The target is a nucleotidyltransferase family protein from Terriglobus sp.

Target sequence: MTHDRALQILREHEPDFKAKSVTHLRLFGSVARDEATNTSDVDVMVDFDPDLTLTLWEMSSVRLDLCDFLSTPVDLVREKTLKPHIRERALREAVLAF

Starting nanobody binder, numbered sequentially along the chain: QVQLVESGGGLVQAGASLRLSCAASGSIFNLPDALLGWYRQAPGKQRELVAAIDLLTGSTNYADSVKGRFTISRDRAKNMVYLQMNSLKPEDTAVYYCNFNDLRPGAGRNSWGQGTQVTVSS

Folding the sequences together gives this model.
Amino acid sequence: MTHDRALQILREHEPDFKAKSVTHLRLFGSVARDEATNTSDVDVMVDFDPDLTLTLWEMSSVRLDLCDFLSTPVDLVREKTLKPHIRERALREAVLAF
Amino acid sequence: QVQLVESGGGLVQAGASLRLSCAASGSIFNLPDALLGWYRQAPGKQRELVAAIDLLTGSTNYADSVKGRFTISRDRAKNMVYLQMNSLKPEDTAVYYCNFNDLRPGAGRNSWGQGTQVTVSS
């Protein structure tokens, strides 16, 4: 999965994610750095509407859509669930899809 | 790796009930940030999550289209999750899949069963 292709797919499906209360998706990790191999997972950071009472339901639904749309395994995280040093690195390299 | 096997599908009349079963190949009920869900896919449509249970807390959630009619439950001793489907409608016709979804950071894994067909005739 290449950097440009991943972003194209995420942007193409913005309405589908917005319907699930997603406000932003950011690409990070090896795909964001354009260093991914054919076996690399796609690292995606998600923001939800702050008024949403977030549960595992929403996370699972969004991740499975991402896996379907990208046709590859997705590691879906929220910013605040990352350990601080990992979060700082992820935010520096993050690329906003929408 | 969790293996999942669904059963209990079939052809029924509208208004009938069915109970789907999902057998898991390993202890799944004390994992943090893991969800077991029932998804369905009708021909030409996207898969949709219809019912789910948080494997640690036991909390349940449902799609609006099935709320009040479907009930997800678990039997930890038998390592089973069930979907009780009442007041079935033709719109519920789909292949139903059991899914184990590990949402721990870095896990990035989910497991699917083979699916079981539910057909509701009018």

Everything said here about structures and binding comes from computational prediction, not measurement.

The first design changes N to L at position 101 and G to R at position 108, both in CDR3. N101 hydrogen-bonds to target S60 and R63, while G108 grazes target R63, V74 and D75. The predicted outcome is a loss of binding, and no reliable pose emerges. Leucine cannot make those hydrogen bonds, and arginine may repel R63.

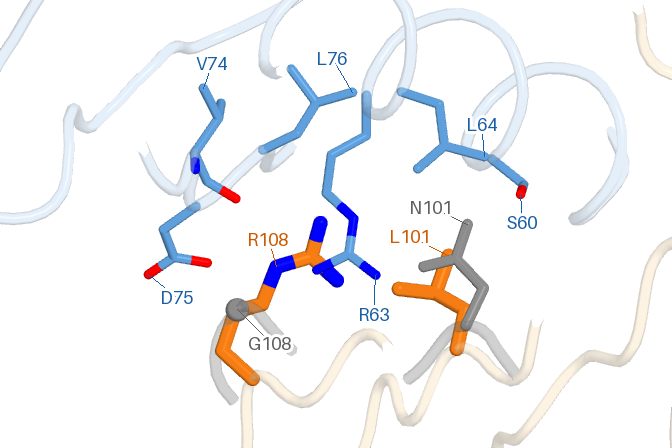
N101L and G108R overlaid on the earlier pose, with old side chains gray, new ones orange and target residues, including S60, R63 and D75, blue. The close-ups each come from a single predicted structure, whose polar contacts are dashed; the text counts only contacts that most of the models share.

The next design changes A to F at position 52 and N to H at position 61, two CDR2 residues resting against target W57. For this variant, predicted binding strength shrinks. Its placement is uncertain, perhaps because the added rings crowd the tryptophan.

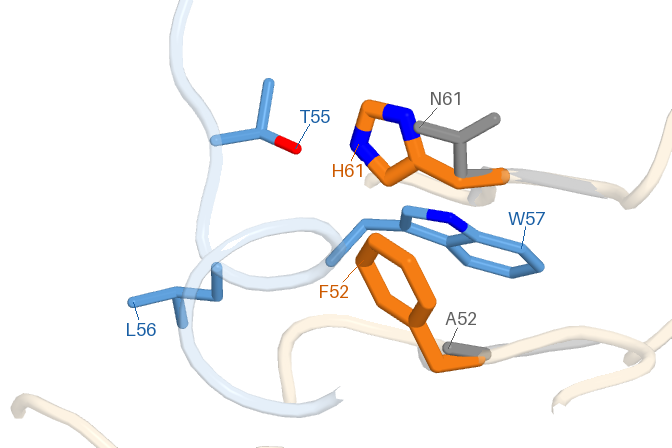
A52F and N61H overlaid on the earlier pose near target L56 and W57.

In CDR1, D to Y at position 33 replaces a residue that only brushes target L56. This binder is predicted to bind about as tightly as the working design, which is retained. Y33 also just brushes L56, and binder D54 loses its contact there, so the ring apparently adds little.

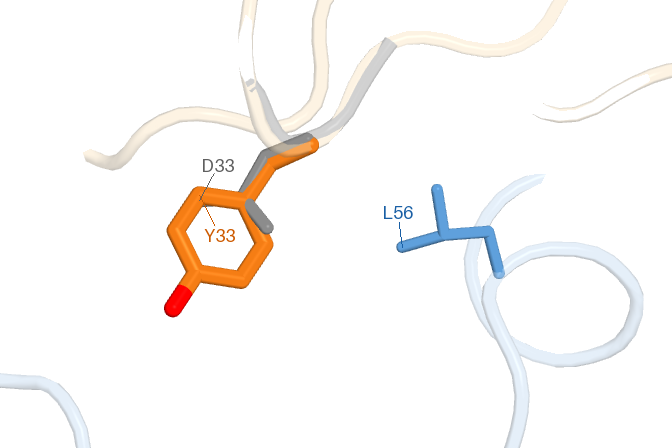
D33Y beside target L56.

L to R at position 103 replaces a CDR3 residue lying against target L56 and M59. Swapping it in gives a weaker predicted binder, with no dependable pose. A positive charge probably suits neither this hydrophobic patch nor nearby target R63.

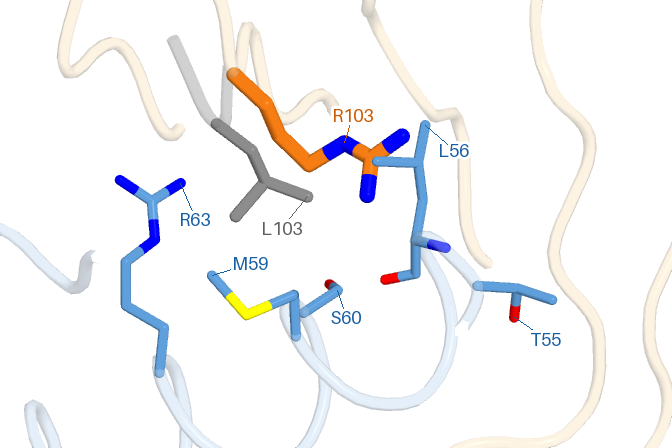
L103R overlaid on the earlier pose near target L56, M59 and R63.

Three CDR3 mutations follow: D to E at position 102, P to D at position 105 and G to A at position 108. The D102 backbone hydrogen-bonds to target R63, P105 rests on target V77, and G108 skims the surface. Their predicted effect is to weaken binding, leaving the pose unresolved. Losing proline and glycine may reshape the loop, though no single mutation is isolated.

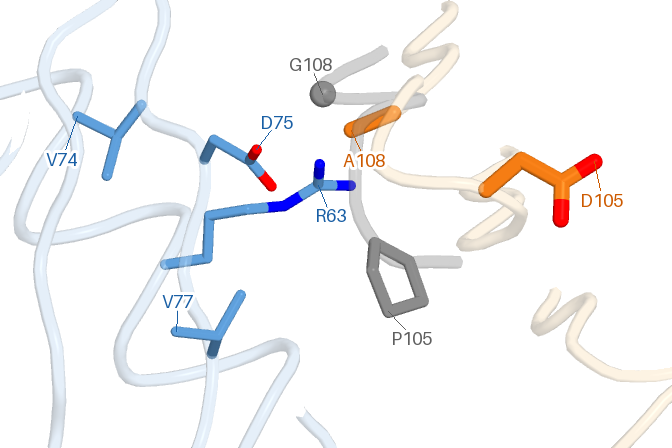
P105D and G108A overlaid on the earlier pose near target R63, D75 and V77.

Another design changes N to T at position 61, against target W57, and G to S at position 106, whose backbone hydrogen-bonds to target D75. With these mutations, the binder likely falls below the working design in affinity. No trustworthy pose results, and either disturbed packing or a less flexible CDR3 could be responsible.

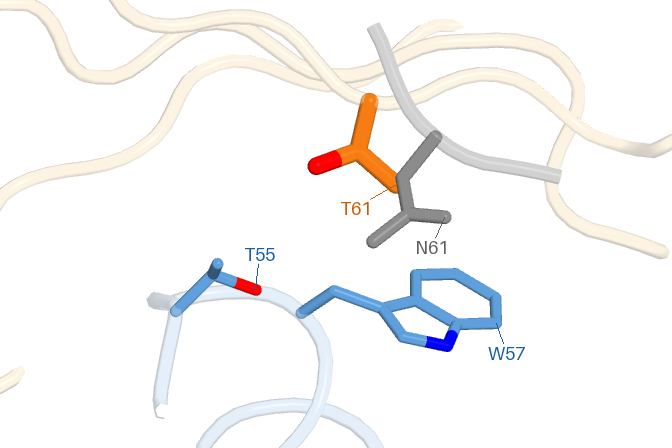
N61T beside target T55 and W57.

N to D at position 101 alters the residue that hydrogen-bonds to target S60 and R63. The predicted outcome is a large gain in binding, and this becomes the working design. D101 keeps the S60 hydrogen bond and forms a salt bridge with R63, while binder N110 gains contact with target L64. Aspartate is nearly the same shape as asparagine, so it probably adds charge pairing without disturbing the fit.

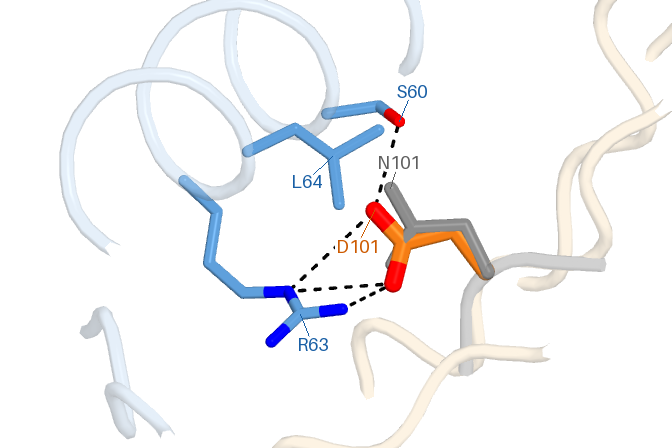
N101D with target S60, R63 and L64.

The next design changes L to W at position 35 in CDR1, G to K at position 108 and N to W at position 110. L35 contacts target L56, the G108 backbone hydrogen-bonds to target R63, and N110 lies against target L64. Predicted binding strength shrinks sharply, and the binder finds no clear placement. Three larger side chains may overfill the interface.

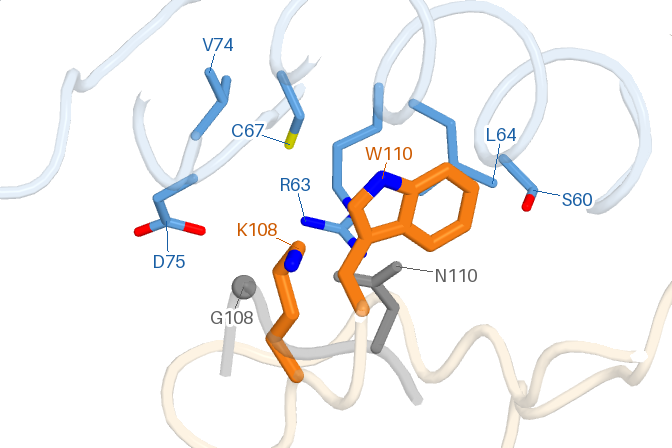
N110W and G108K overlaid on the earlier pose near target R63, L64 and D75.

In CDR2, D to G at position 54 and N to A at position 61 trim residues touching target L56 and W57, respectively. This binder is predicted to bind more loosely. A61 still meets W57 and binder L35 gains target S60, but G54 makes no lasting contact and binder R47 loses a salt bridge to target D68. The smaller residues may let the binder shift.

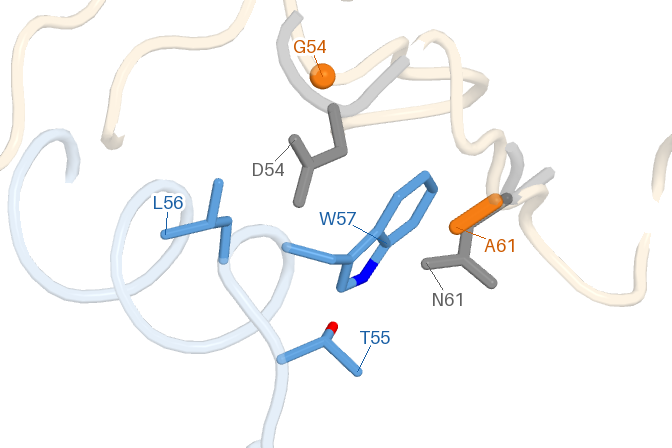
N61A and D54G near target L56 and W57.

D to Y at position 33, at the edge of target L56, is now paired with N to D at position 110, against target L64. Swapping in both gives a stronger predicted binder, the new working design. D110 keeps the L64 contact and adds a second salt bridge to target R63, although binder D54 loses L56 and the binder R109 backbone loses its hydrogen bond to R63. Because the tyrosine alone was neutral earlier and still only brushes L56, D110 is the likelier contributor.

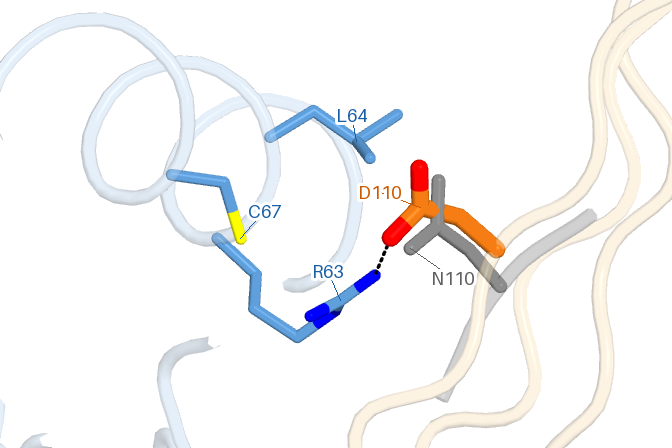
N110D with target R63 and L64.

The following design changes D to N at position 101 and L to F at position 103. D101 bonds to target S60 and R63, and L103 nestles among target L56, M59, S60 and R63. The predicted effect is to weaken binding greatly. N101 keeps only a hydrogen bond to R63, F103 misses L56, and binder D110 loses both R63 and L64. Removing the charge probably undoes the earlier gain at position 101, and the ring may add to the loss.

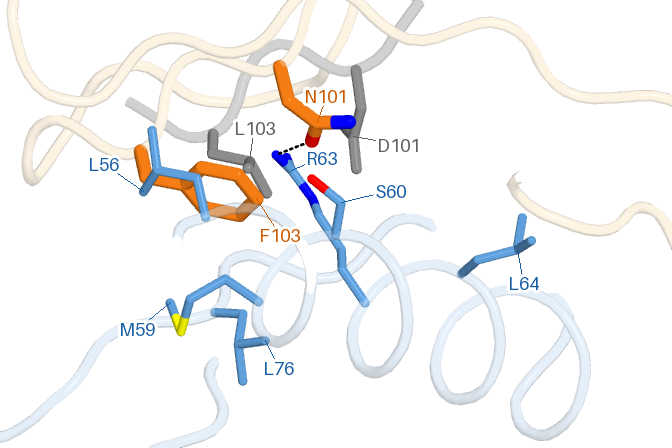
L103F and D101N near target L56, M59, S60 and R63.

A to I at position 34, which grazes target L56 from CDR1, comes with N to L at position 61, against target W57. With this pair, the binder likely falls far below the working design in affinity. Its pose is undetermined, so the contacts offer no explanation.

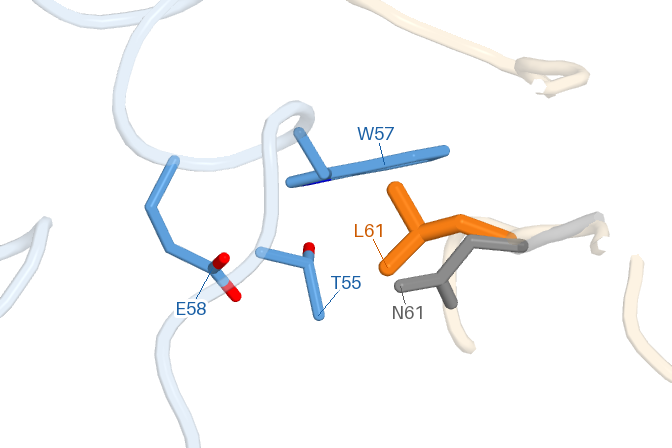
N61L overlaid on the earlier pose near target W57 and E58.

R to E at position 109 reverses the charge of a CDR3 residue in only marginal contact with target R63. The predicted outcome is a large loss of binding, with no credible pose. So light a contact does not explain this, but another acid may destabilize a loop already carrying D101, D102 and D110.

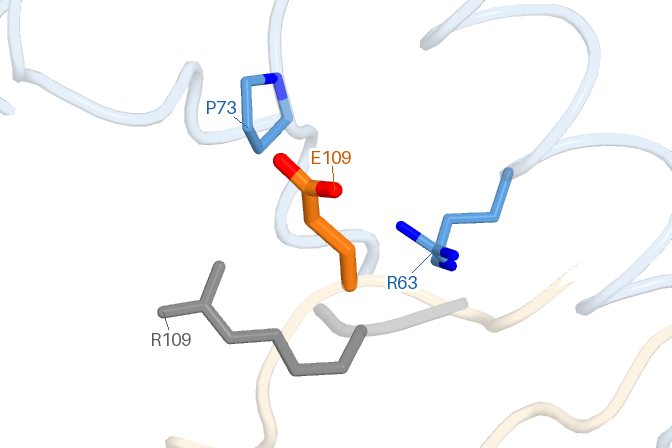
R109E overlaid on the earlier pose near target R63 and P73.

Another design changes Y to F at position 33, N to S at position 99 and G to K at position 108. These residues lightly touch target L56, target S60 and L64, and target R63 and P73 to D75, respectively. Predicted binding strength shrinks. K108 forms a salt bridge with target D41, and CDR3 gains backbone hydrogen bonds to R63. However, S99 loses contact, and binder A63, D101 and L103 lose packing on target W57, S60 and R63, respectively. The new bonds may come at the expense of the central fit.

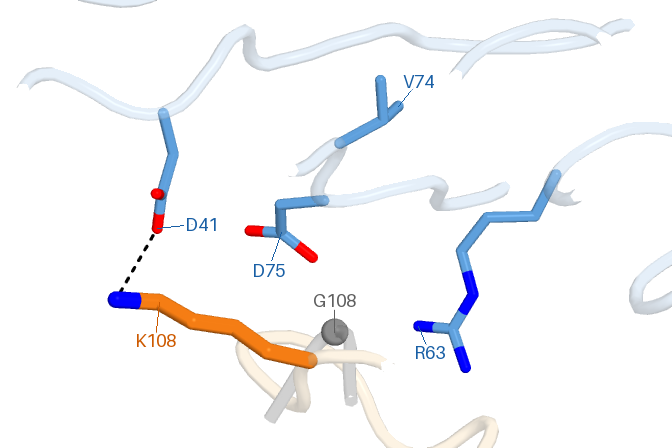
G108K with target D41, R63 and D75.

The next mutations are L to V at position 31 in CDR1, L to A at position 55 in CDR2 and N to M at position 99 in CDR3. Neither leucine has a persistent target contact, and N99 skims target S60 and L64. This binder is predicted to bind more tightly and becomes the working design. V31 and A55 stay clear of the target and M99 only brushes S60, so the contacts do not account for the gain.

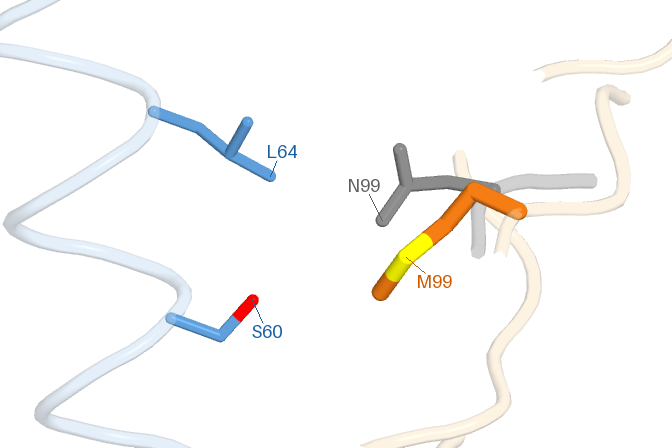
N99M near target S60 and L64.

D to Y at position 101 and D to A at position 110 replace both residues that form salt bridges with target R63. Swapping them in gives a much weaker predicted binder. Y101 rests on target S60 without the hydrogen bond, A110 just reaches R63, and binder A63 loses target W57. New contacts between binder R47 and target D68 apparently cannot replace the charge pairing.

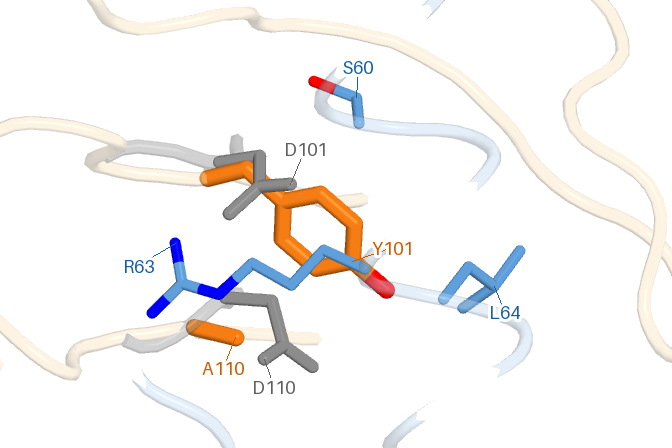
D101Y and D110A with target S60, R63 and L64.

The best design overall carries V31, Y33, A55, M99, D101 and D110. It is predicted to bind far more strongly than the starting nanobody, with a confidently modelled interface.

Final sequence: QVQLVESGGGLVQAGASLRLSCAASGSIFNVPYALLGWYRQAPGKQRELVAAIDALTGSTNYADSVKGRFTISRDRAKNMVYLQMNSLKPEDTAVYYCMFDDLRPGAGRDSWGQGTQVTVSS

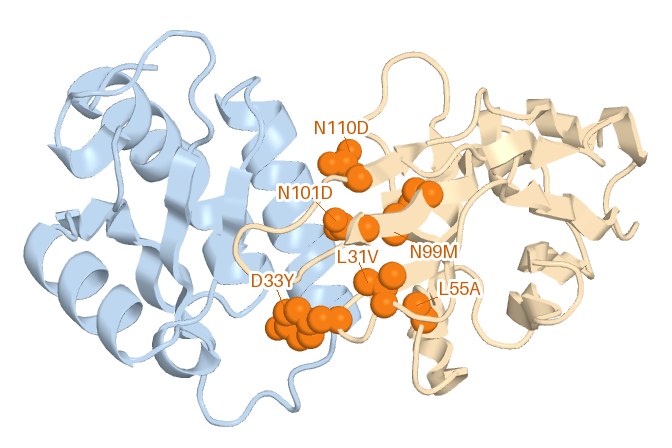
The final complex, with the target pale blue, the binder pale orange and side chains that differ from the start as orange spheres.

Against this target, the predictions favor short acidic side chains at binder positions 101 and 110, both paired with R63 on the target helix. D101, which also hydrogen-bonds to target S60, has the clearest support. Around this pair they favor close packing: binder L103 on target L56 and M59, Y33 and L35 on L56, and Y39 and W112 on L64. Target W57 is covered by binder L49 and the compact A52, N61 and A63. At the edges, binder P105 and G106 meet the target strand at V77 and D75, and binder R47 pairs with target D68.

The predictions disfavor arginine at binder position 103, glutamate at 109 and removal of the charge at 101. Every design replacing binder N61 or G108 also has weaker predicted binding, although always alongside other mutations, so keeping both is the cautious choice.